# An Antibody Fv Against Small Ribosomal Subunit Protein bS16

The starting design was an antibody Fv that lay across the strands and helices of small ribosomal subunit protein bS16. All structures and binding effects described here came from calculation rather than experiment.

Target sequence: MLKLRLTRLGDKKRPSYRIVAMEALSKRDGGAIAYLGNYFPLEDSKVVLKEEEILNYLKNGAQPTRTVKSILVKAGLWAKFEESKKK

Starting design: VH: QVQLQQSGAEVKKPGESLKISCKGSGYTFAYYNLGWVRQMPGKGLEWMGIIYPSDSDTRYSPSFQGQVTISADKSISTAYMQWSSLKASDTAMYYCARQHVYSGNVLEINLGGPFGIWGQGTMVTVSS VL: DIQMTQSPSTLSASVGDRVTITCRASQSIGSDLAWYQQKPGKAPKLLIYQASNLDSGVPSRFSGSESGTEFTLTISSLQPDDFATYYCQQTYRRPYTFGQGTKLEIK

Predicted starting complex, target first:
Amino acid sequence: MLKLRLTRLGDKKRPSYRIVAMEALSKRDGGAIAYLGNYFPLEDSKVVLKEEEILNYLKNGAQPTRTVKSILVKAGLWAKFEESKKK
Amino acid sequence: QVQLQQSGAEVKKPGESLKISCKGSGYTFAYYNLGWVRQMPGKGLEWMGIIYPSDSDTRYSPSFQGQVTISADKSISTAYMQWSSLKASDTAMYYCARQHVYSGNVLEINLGGPFGIWGQGTMVTVSS
Amino acid sequence: DIQMTQSPSTLSASVGDRVTITCRASQSIGSDLAWYQQKPGKAPKLLIYQASNLDSGVPSRFSGSESGTEFTLTISSLQPDDFATYYCQQTYRRPYTFGQGTKLEIK
Repeated sequence: MLKLRLTRLGDKKRPSYRIVAMEALSKRDGGAIAYLGNYFPLEDSKVVLKEEEILNYLKNGAQPTRTVKSILVKAGLWAKFEESKKK
Repeated sequence: QVQLQQSGAEVKKPGESLKISCKGSGYTFAYYNLGWVRQMPGKGLEWMGIIYPSDSDTRYSPSFQGQVTISADKSISTAYMQWSSLKASDTAMYYCARQHVYSGNVLEINLGGPFGIWGQGTMVTVSS
Repeated sequence: DIQMTQSPSTLSASVGDRVTITCRASQSIGSDLAWYQQKPGKAPKLLIYQASNLDSGVPSRFSGSESGTEFTLTISSLQPDDFATYYCQQTYRRPYTFGQGTKLEIK
């Protein structure tokens, strides 16, 4: 089962994150299958999102963590995903 | 059709409390962010704040922090703005607005964006 | 806070004129700028987002451009329906500030 999750970058005092696709049973951070974007909570919650790739992973059953889903909702990408299901 | 319907005009005295509402219809309320904009008589637009109904995360302009409370009730698709003690300077038109969602191959955004759908406004008059 | 300064404050023009309204940001905001039209007694209407993208249903005579921190709204051939007040808004960093407005009047 693929997950969409955050992996921490940067210092514990100035955290930033990558958004990645990886296997749920992966035991290591180096197990990421794809880079999907960034999240910078200290930079006014700026996000970088690869829209098409994220939507494709979601369409194919990838499960975001609660935190990643929150980011996708706030960015408007979750609404696009939900609209695509009404085909 | 997507609509934001705001509560009716209010005439108040200084010191009174007030809660105005903004009801969303024609879309899934929890999936879209709502903001509030003030327009004093004869003046321009002022961004007041935004609420993310999905988790109730609320962000205020520094000019309005502590002056108003923004909230939402997802079960009835309604957002609110509330004053505990009105001032004459609160006399204004208040708009709610839904964030416009746009597309790109790589999105680089702060979680806000422009307002694509607007309510009709609620006129609040506070006279001493 | 990022200040948005519009010019001119008031613009008089005739039907058919080409008009330009300018908005300057106090710092870099990338392309995160929107333009709104507001008529008396009505809510604002989104015209342009991300500096140059027309919102759905907006006439093609409206266009937006950018150069550095200066943003321009252009109406190529003014129509009677275009007499209104125009606002820019930066959407780069909270608080998402508006410009002070430009009133476009019939001459």

Numbering runs sequentially along each chain, not by an antibody scheme. Binder residues are marked heavy or light, and unmarked residues belong to the target.

The heavy CDR-H3 loop ran beside a target strand, making backbone hydrogen bonds to Val47, Leu49 and Glu51. Heavy Tyr52 packed against the helical residue Lys74, which also formed salt bridges with heavy Asp55 and Asp57. Heavy Tyr31 rested on Trp78, Ala79 and Glu82, while light Arg94 paired with Asp44 in a target loop.

## Heavy Y52D

With heavy Y52D in place, the target was predicted to be engaged far worse than by the starting design. The CDR-H2 tyrosine had lain against Lys74, and the variant could not be placed reliably. Aspartate complements lysine's charge but probably could not replace the ring's broad surface.

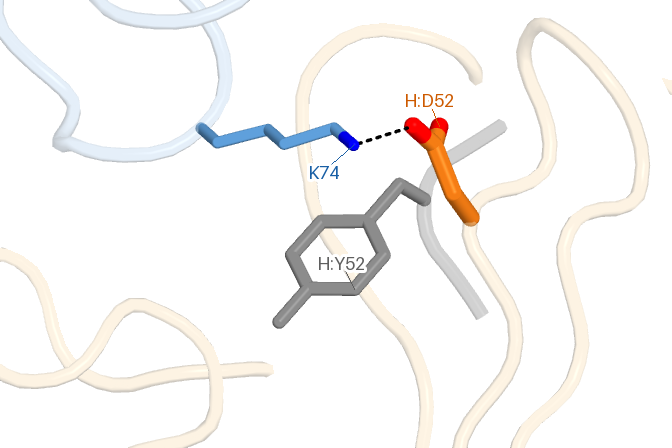
Heavy Y52D is shown near Lys74, with the old side chain gray, the new one orange and the target's residues blue. Here and below, any dashes link polar atoms that lie close in one sampled model; only those that persist from model to model count as bonds in the text.

## Heavy Y32R, D57E and N110Y

The complex carrying heavy Y32R, D57E and N110Y was predicted to bind far less tightly than the running best, still the starting design. Previously, heavy Tyr32 had packed on Ala79, heavy Asp57 had paired with Lys74, and heavy Asn110 had grazed Glu43, Asp44 and Lys46. No dependable pose emerged, and no single swap could be blamed.

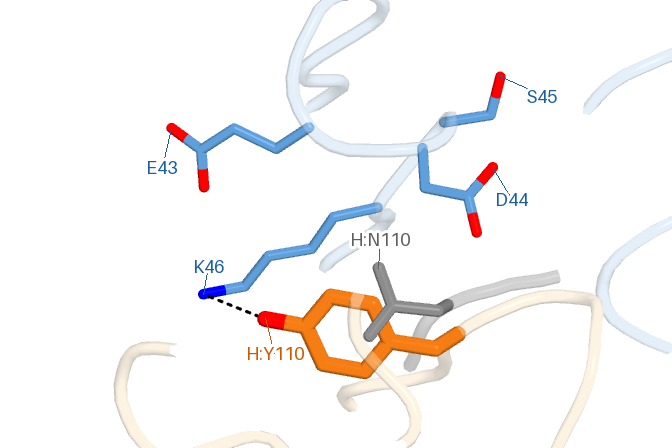
Heavy N110Y is shown beside Glu43, Asp44, Ser45 and Lys46.

## Heavy I109V

Heavy I109V was computed to be favorable for binding and was carried forward. The smaller CDR-H3 side chain kept the backbone bond and packing with Val47 but lost contact with Ala75. Elsewhere, hydrogen bonds formed from heavy Tyr32 to Glu83 and from heavy Asp55 to Ser70, while other contacts lapsed. The loop may have settled differently, though the contacts did not clearly explain the gain.

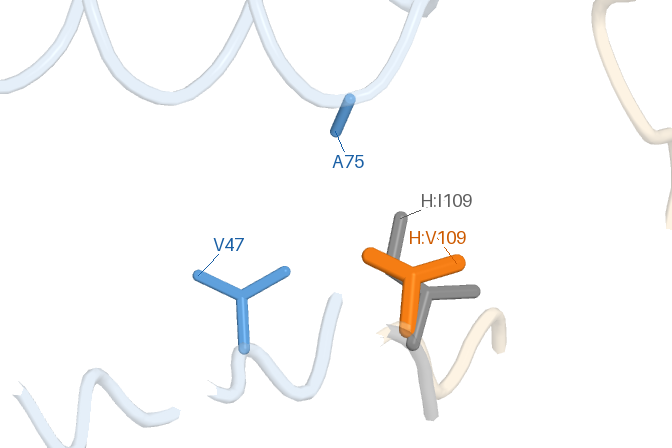
Heavy I109V is shown with Val47 and Ala75.

## Heavy N33L, E108K and V109F with light R94Q

Adding heavy N33L, E108K and V109F with light R94Q was expected to leave binding about the same, and the running best stood. Heavy Leu33 lost the hydrogen bond to the Lys74 backbone, and heavy Lys108 and light Gln94 gave up salt bridges to Lys46 and Asp44, respectively. However, heavy Phe109 reached Ala75 as well as Val47, and heavy Gln99 bonded to the Lys74 backbone. Gains and losses may have cancelled.

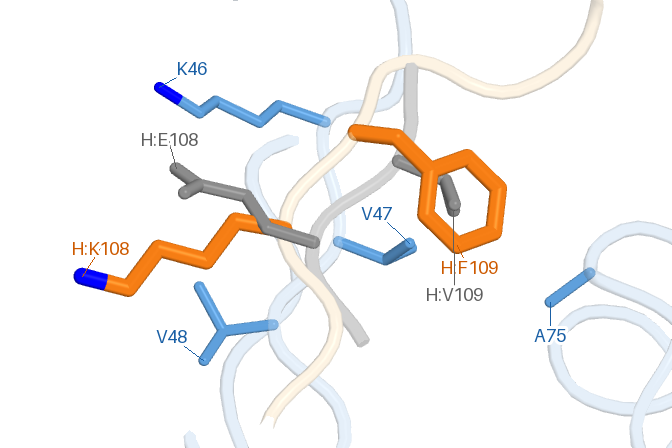
Heavy V109F and E108K are shown with Lys46, Val47, Val48 and Ala75.

## Heavy Y52I, D57E and V106I with light R94K

Heavy Y52I, D57E and V106I with light R94K greatly impaired predicted binding, leaving no trustworthy pose. The swaps preserved the charges that had faced Lys74 and Asp44, and heavy Val106 had only brushed Val48 and Leu49. Loss of the ring against Lys74 was therefore a plausible cause, although it was not isolated.

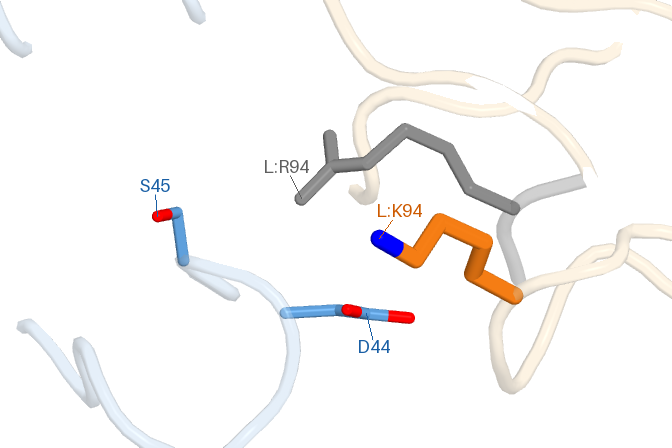
Light R94K is shown near Asp44 and Ser45.

## Heavy Y32R, S54Y, N105K and E108V

With heavy Y32R, S54Y, N105K and E108V in place, the modelled target was engaged better than by the running best, and all four were kept. In CDR-H2, heavy Ser54 had bonded to Ser70 and touched Val73, whereas the tyrosine spread across Lys69, Ser70 and Val73. Heavy Val108 traded the Lys46 salt bridge for packing on Lys46 and Val48.

Heavy Lys105 retained the bond to Glu51, as a backbone interaction readily can, while heavy Arg32 lost the Glu83 bond and scarcely reached Ala79. Broader packing may have outweighed the lost polar contacts, but credit belonged to the set.

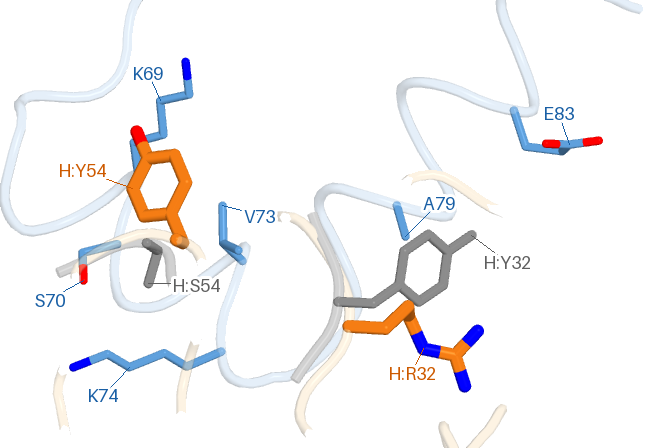
Heavy S54Y and Y32R are shown with Lys69, Ser70, Val73, Lys74, Ala79 and Glu83.

## Heavy Y52R, Q99F and V109T with light Y96D

The variant with heavy Y52R, Q99F and V109T and light Y96D was predicted to bind far less tightly than the running best, and its placement was uncertain. Heavy Tyr52 had packed on Lys74, which heavy Gln99 had grazed, and light Tyr96 had bonded to Asp44. The swaps risked like-charge repulsion at both sites and added polarity where heavy Val109 had met Val47 and Ala75. Any of these could have contributed.

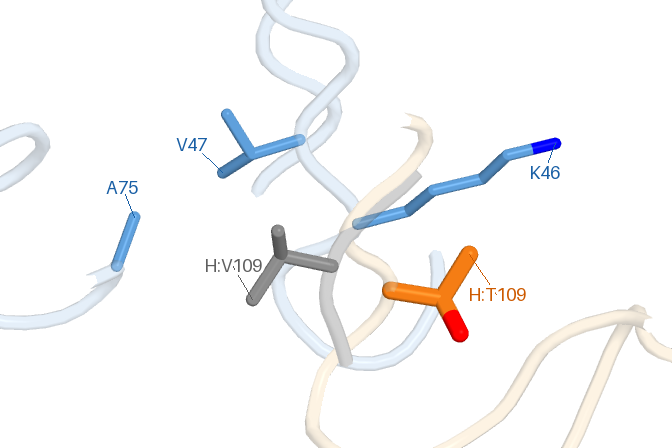
Heavy V109T is shown with Lys46, Val47 and Ala75.

## Heavy Y54G

Heavy Y54G was computed to be strongly unfavorable, and no convincing pose was found. Glycine has no side chain to cover Lys69, Ser70 and Val73, and it also loosens the backbone. The result suggested that this design depended on the tyrosine's packing.

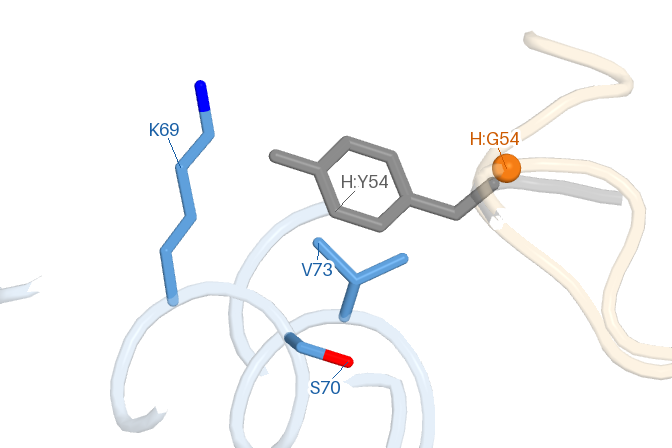
Heavy Y54G, laid onto the earlier design's pose, is shown with Lys69, Ser70 and Val73.

## Heavy G104I

Adding heavy G104I was expected to make little difference to binding, and it was not retained. The glycine's backbone bond to Glu51 gave way to a glancing contact, and heavy Lys105 also lost its bond there. Heavy Ser103 bonded to Glu51 instead, and the light chain gained bonds to Lys46 and Asp44, which apparently compensated.

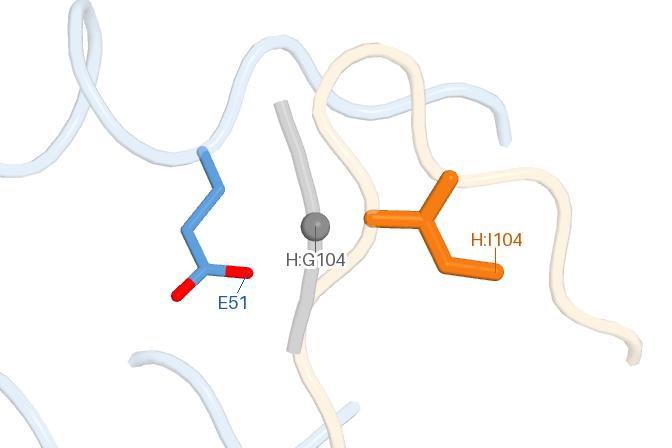
Heavy G104I is shown beside Glu51.

## Heavy Y54D

Heavy Y54D severely impaired modelled binding. Unlike the tyrosine, aspartate made no lasting contact with the target, despite the nearby positive charge of Lys69. As with glycine, a side chain too small to span Lys69, Ser70 and Val73 seemed the likely problem.

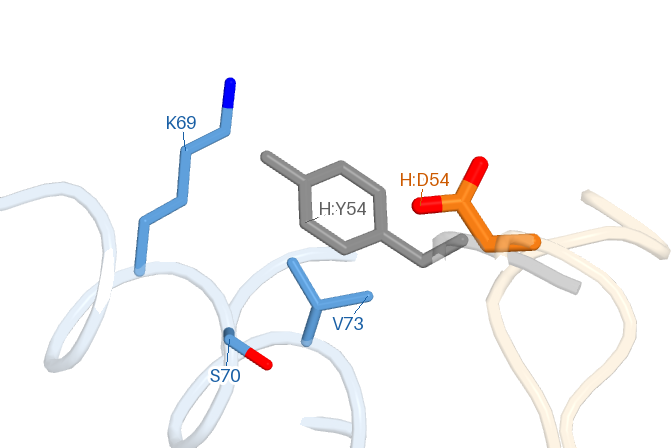
Heavy Y54D is shown with Lys69, Ser70 and Val73.

## Heavy Y52D in the later background

With heavy Y52D placed in the running best, predicted engagement was far worse. This time the aspartate formed a salt bridge with Lys74, replacing the ring's packing, while heavy Tyr54 lost contact with Ser70. Since Lys74 already had acidic partners, another probably offered less than a ring against its hydrocarbon stem.

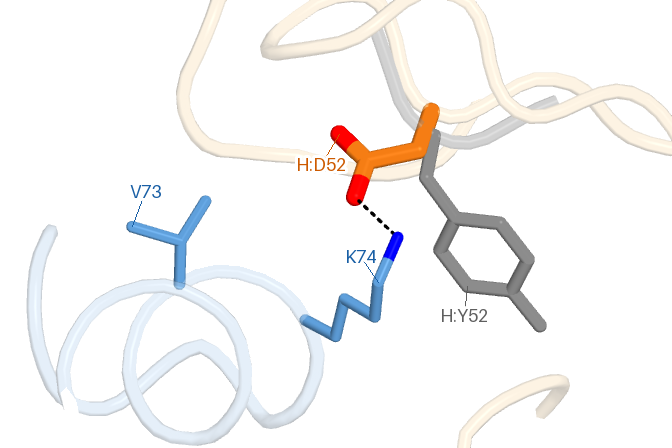
Heavy Y52D is shown with Val73 and Lys74.

## Heavy Y31I

The heavy Y31I complex was predicted to bind far less tightly than the running best. The CDR-H1 tyrosine had covered Val73, Trp78, Ala79 and Glu82, and the variant had no reliable pose. Hydrophobicity alone seemed insufficient, perhaps because branched isoleucine lacks the ring's reach and flat shape.

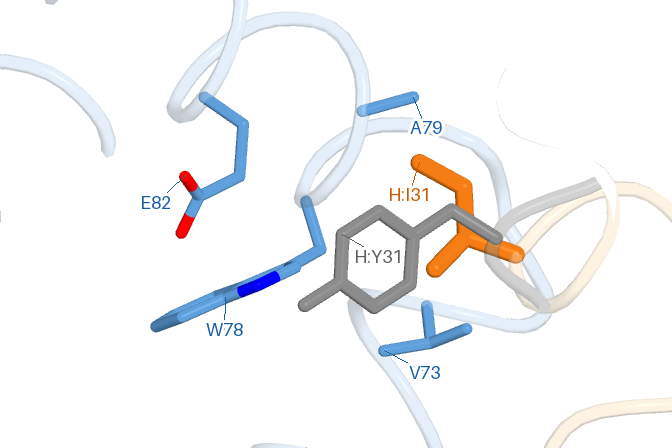
Heavy Y31I, laid onto the earlier design's pose, is shown with Val73, Trp78, Ala79 and Glu82.

## Heavy L111F

Heavy L111F was favorable in the predictions and was carried forward. The CDR-H3 leucine had touched Ser45 and Lys74, and phenylalanine added Val47, Ile71 and Ala75. The larger ring appeared to fill the hydrophobic space between strand and helix more completely. The loop's backbone bonds also shifted, with heavy Val106 replacing heavy Leu107 as the partner of Leu49.

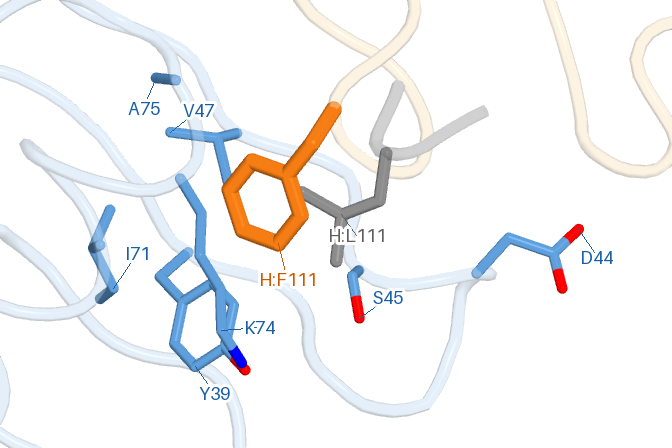
Heavy L111F is shown with Tyr39, Asp44, Ser45, Val47, Ile71, Lys74 and Ala75.

## Heavy Y52F, D57E and N110T

Adding heavy Y52F, D57E and N110T was expected to tighten binding, and this design became the running best. Heavy Phe52 still packed on Lys74, suggesting that the hydroxyl was dispensable, and heavy Glu57 kept its salt bridge. Heavy Thr110 exchanged backbone bonds to Asp44 and Ser45 for packing on Lys46, while heavy Arg59 gained a salt bridge with Asp44.

The individual contributions were not separated. Still, heavy D57E and Y32R had now both appeared in improved designs, casting suspicion on heavy N110Y in their earlier combination.

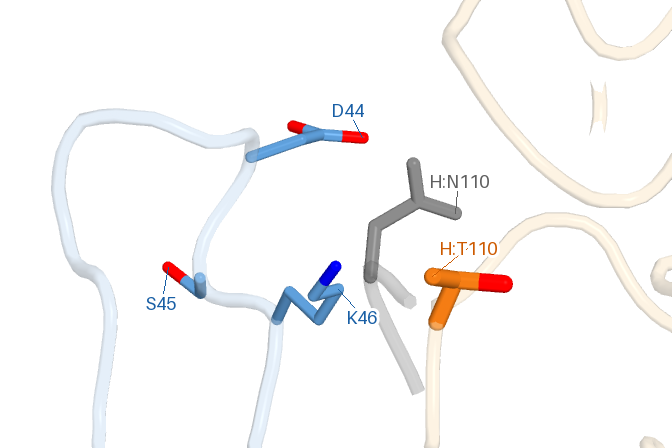
Heavy N110T is shown with Asp44, Ser45 and Lys46.

## Heavy Y31W, F52L, V101I and S103D

Heavy Y31W, F52L, V101I and S103D together greatly impaired predicted binding, and no credible pose remained. They enlarged the ring facing Trp78, removed the ring on Lys74, and altered heavy Val101 and Ser103, which had both contacted Lys80. Crowding or lost aromatic packing could have been responsible.

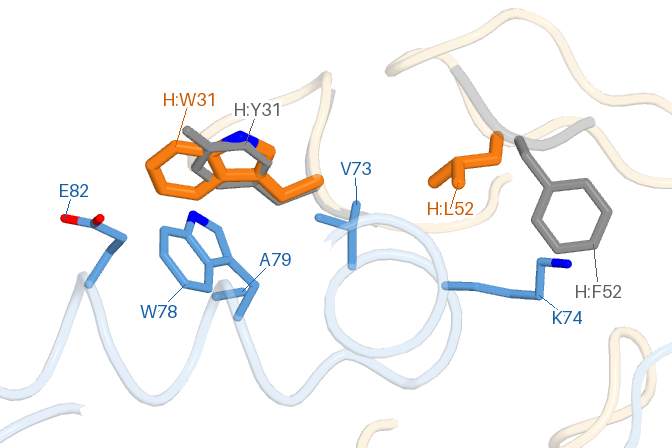
Heavy Y31W and F52L are shown with Val73, Lys74, Trp78, Ala79 and Glu82.

## Heavy Y31E, F52L, Y54F and V101Y

With heavy Y31E, F52L, Y54F and V101Y in place, the target was predicted to be engaged far worse, without a dependable pose. The swaps put an acid near Glu82, again removed the ring on Lys74, and added bulk where heavy Val101 had met Gly76 and Lys80. Heavy Y54F preserved the ring that had covered Ser70 and Val73, but could not be judged separately.

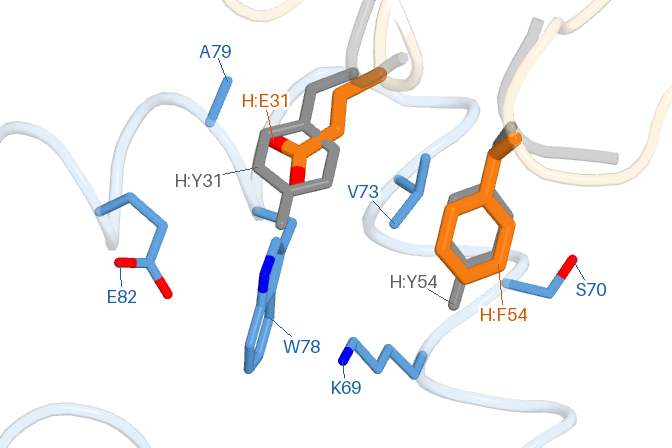
Heavy Y31E and Y54F are shown with Lys69, Ser70, Val73, Trp78, Ala79 and Glu82.

## The resulting design and the target's preferences

The best design carried heavy Y32R, Y52F, S54Y, D57E, N105K, E108V, I109V, N110T and L111F, with the light chain unchanged. It was predicted to bind far better than the start, and its interface was modelled with confidence.

Final design: VH: QVQLQQSGAEVKKPGESLKISCKGSGYTFAYRNLGWVRQMPGKGLEWMGIIFPYDSETRYSPSFQGQVTISADKSISTAYMQWSSLKASDTAMYYCARQHVYSGKVLVVTFGGPFGIWGQGTMVTVSS VL: DIQMTQSPSTLSASVGDRVTITCRASQSIGSDLAWYQQKPGKAPKLLIYQASNLDSGVPSRFSGSESGTEFTLTISSLQPDDFATYYCQQTYRRPYTFGQGTKLEIK

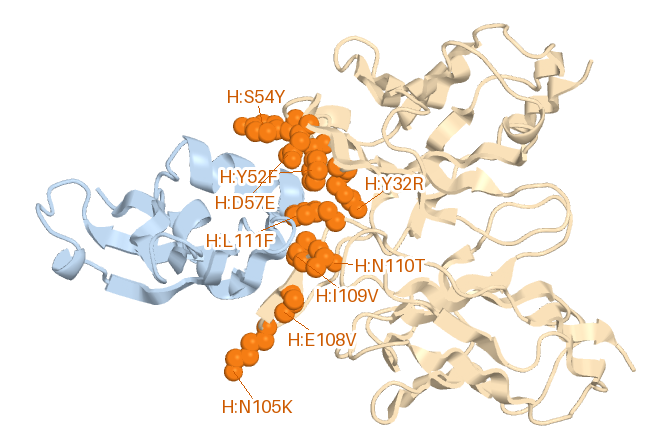
The whole final complex is shown with the target pale blue, the binder pale orange and the side chains that differ from the start as orange spheres.

The predictions favored aromatic side chains against the target's helices: tyrosine at heavy 31 over Val73, Trp78, Ala79 and Glu82, tyrosine or phenylalanine at heavy 52 on Lys74, and tyrosine at heavy 54 over Ser70 and Val73. Along the strand, they favored backbone pairing from CDR-H3 to Val47, Leu49 and Glu51, with valine at heavy 109 and phenylalanine at heavy 111. The best design also placed acids at heavy 55 and 57 around Lys74, and arginines at heavy 59 and light 94 around Asp44.

The clearest change to avoid was replacing a ring at heavy 31, 52 or 54 with a smaller, nonaromatic side chain. Every such design fared far worse in the predictions, even when the replacement gained a salt bridge.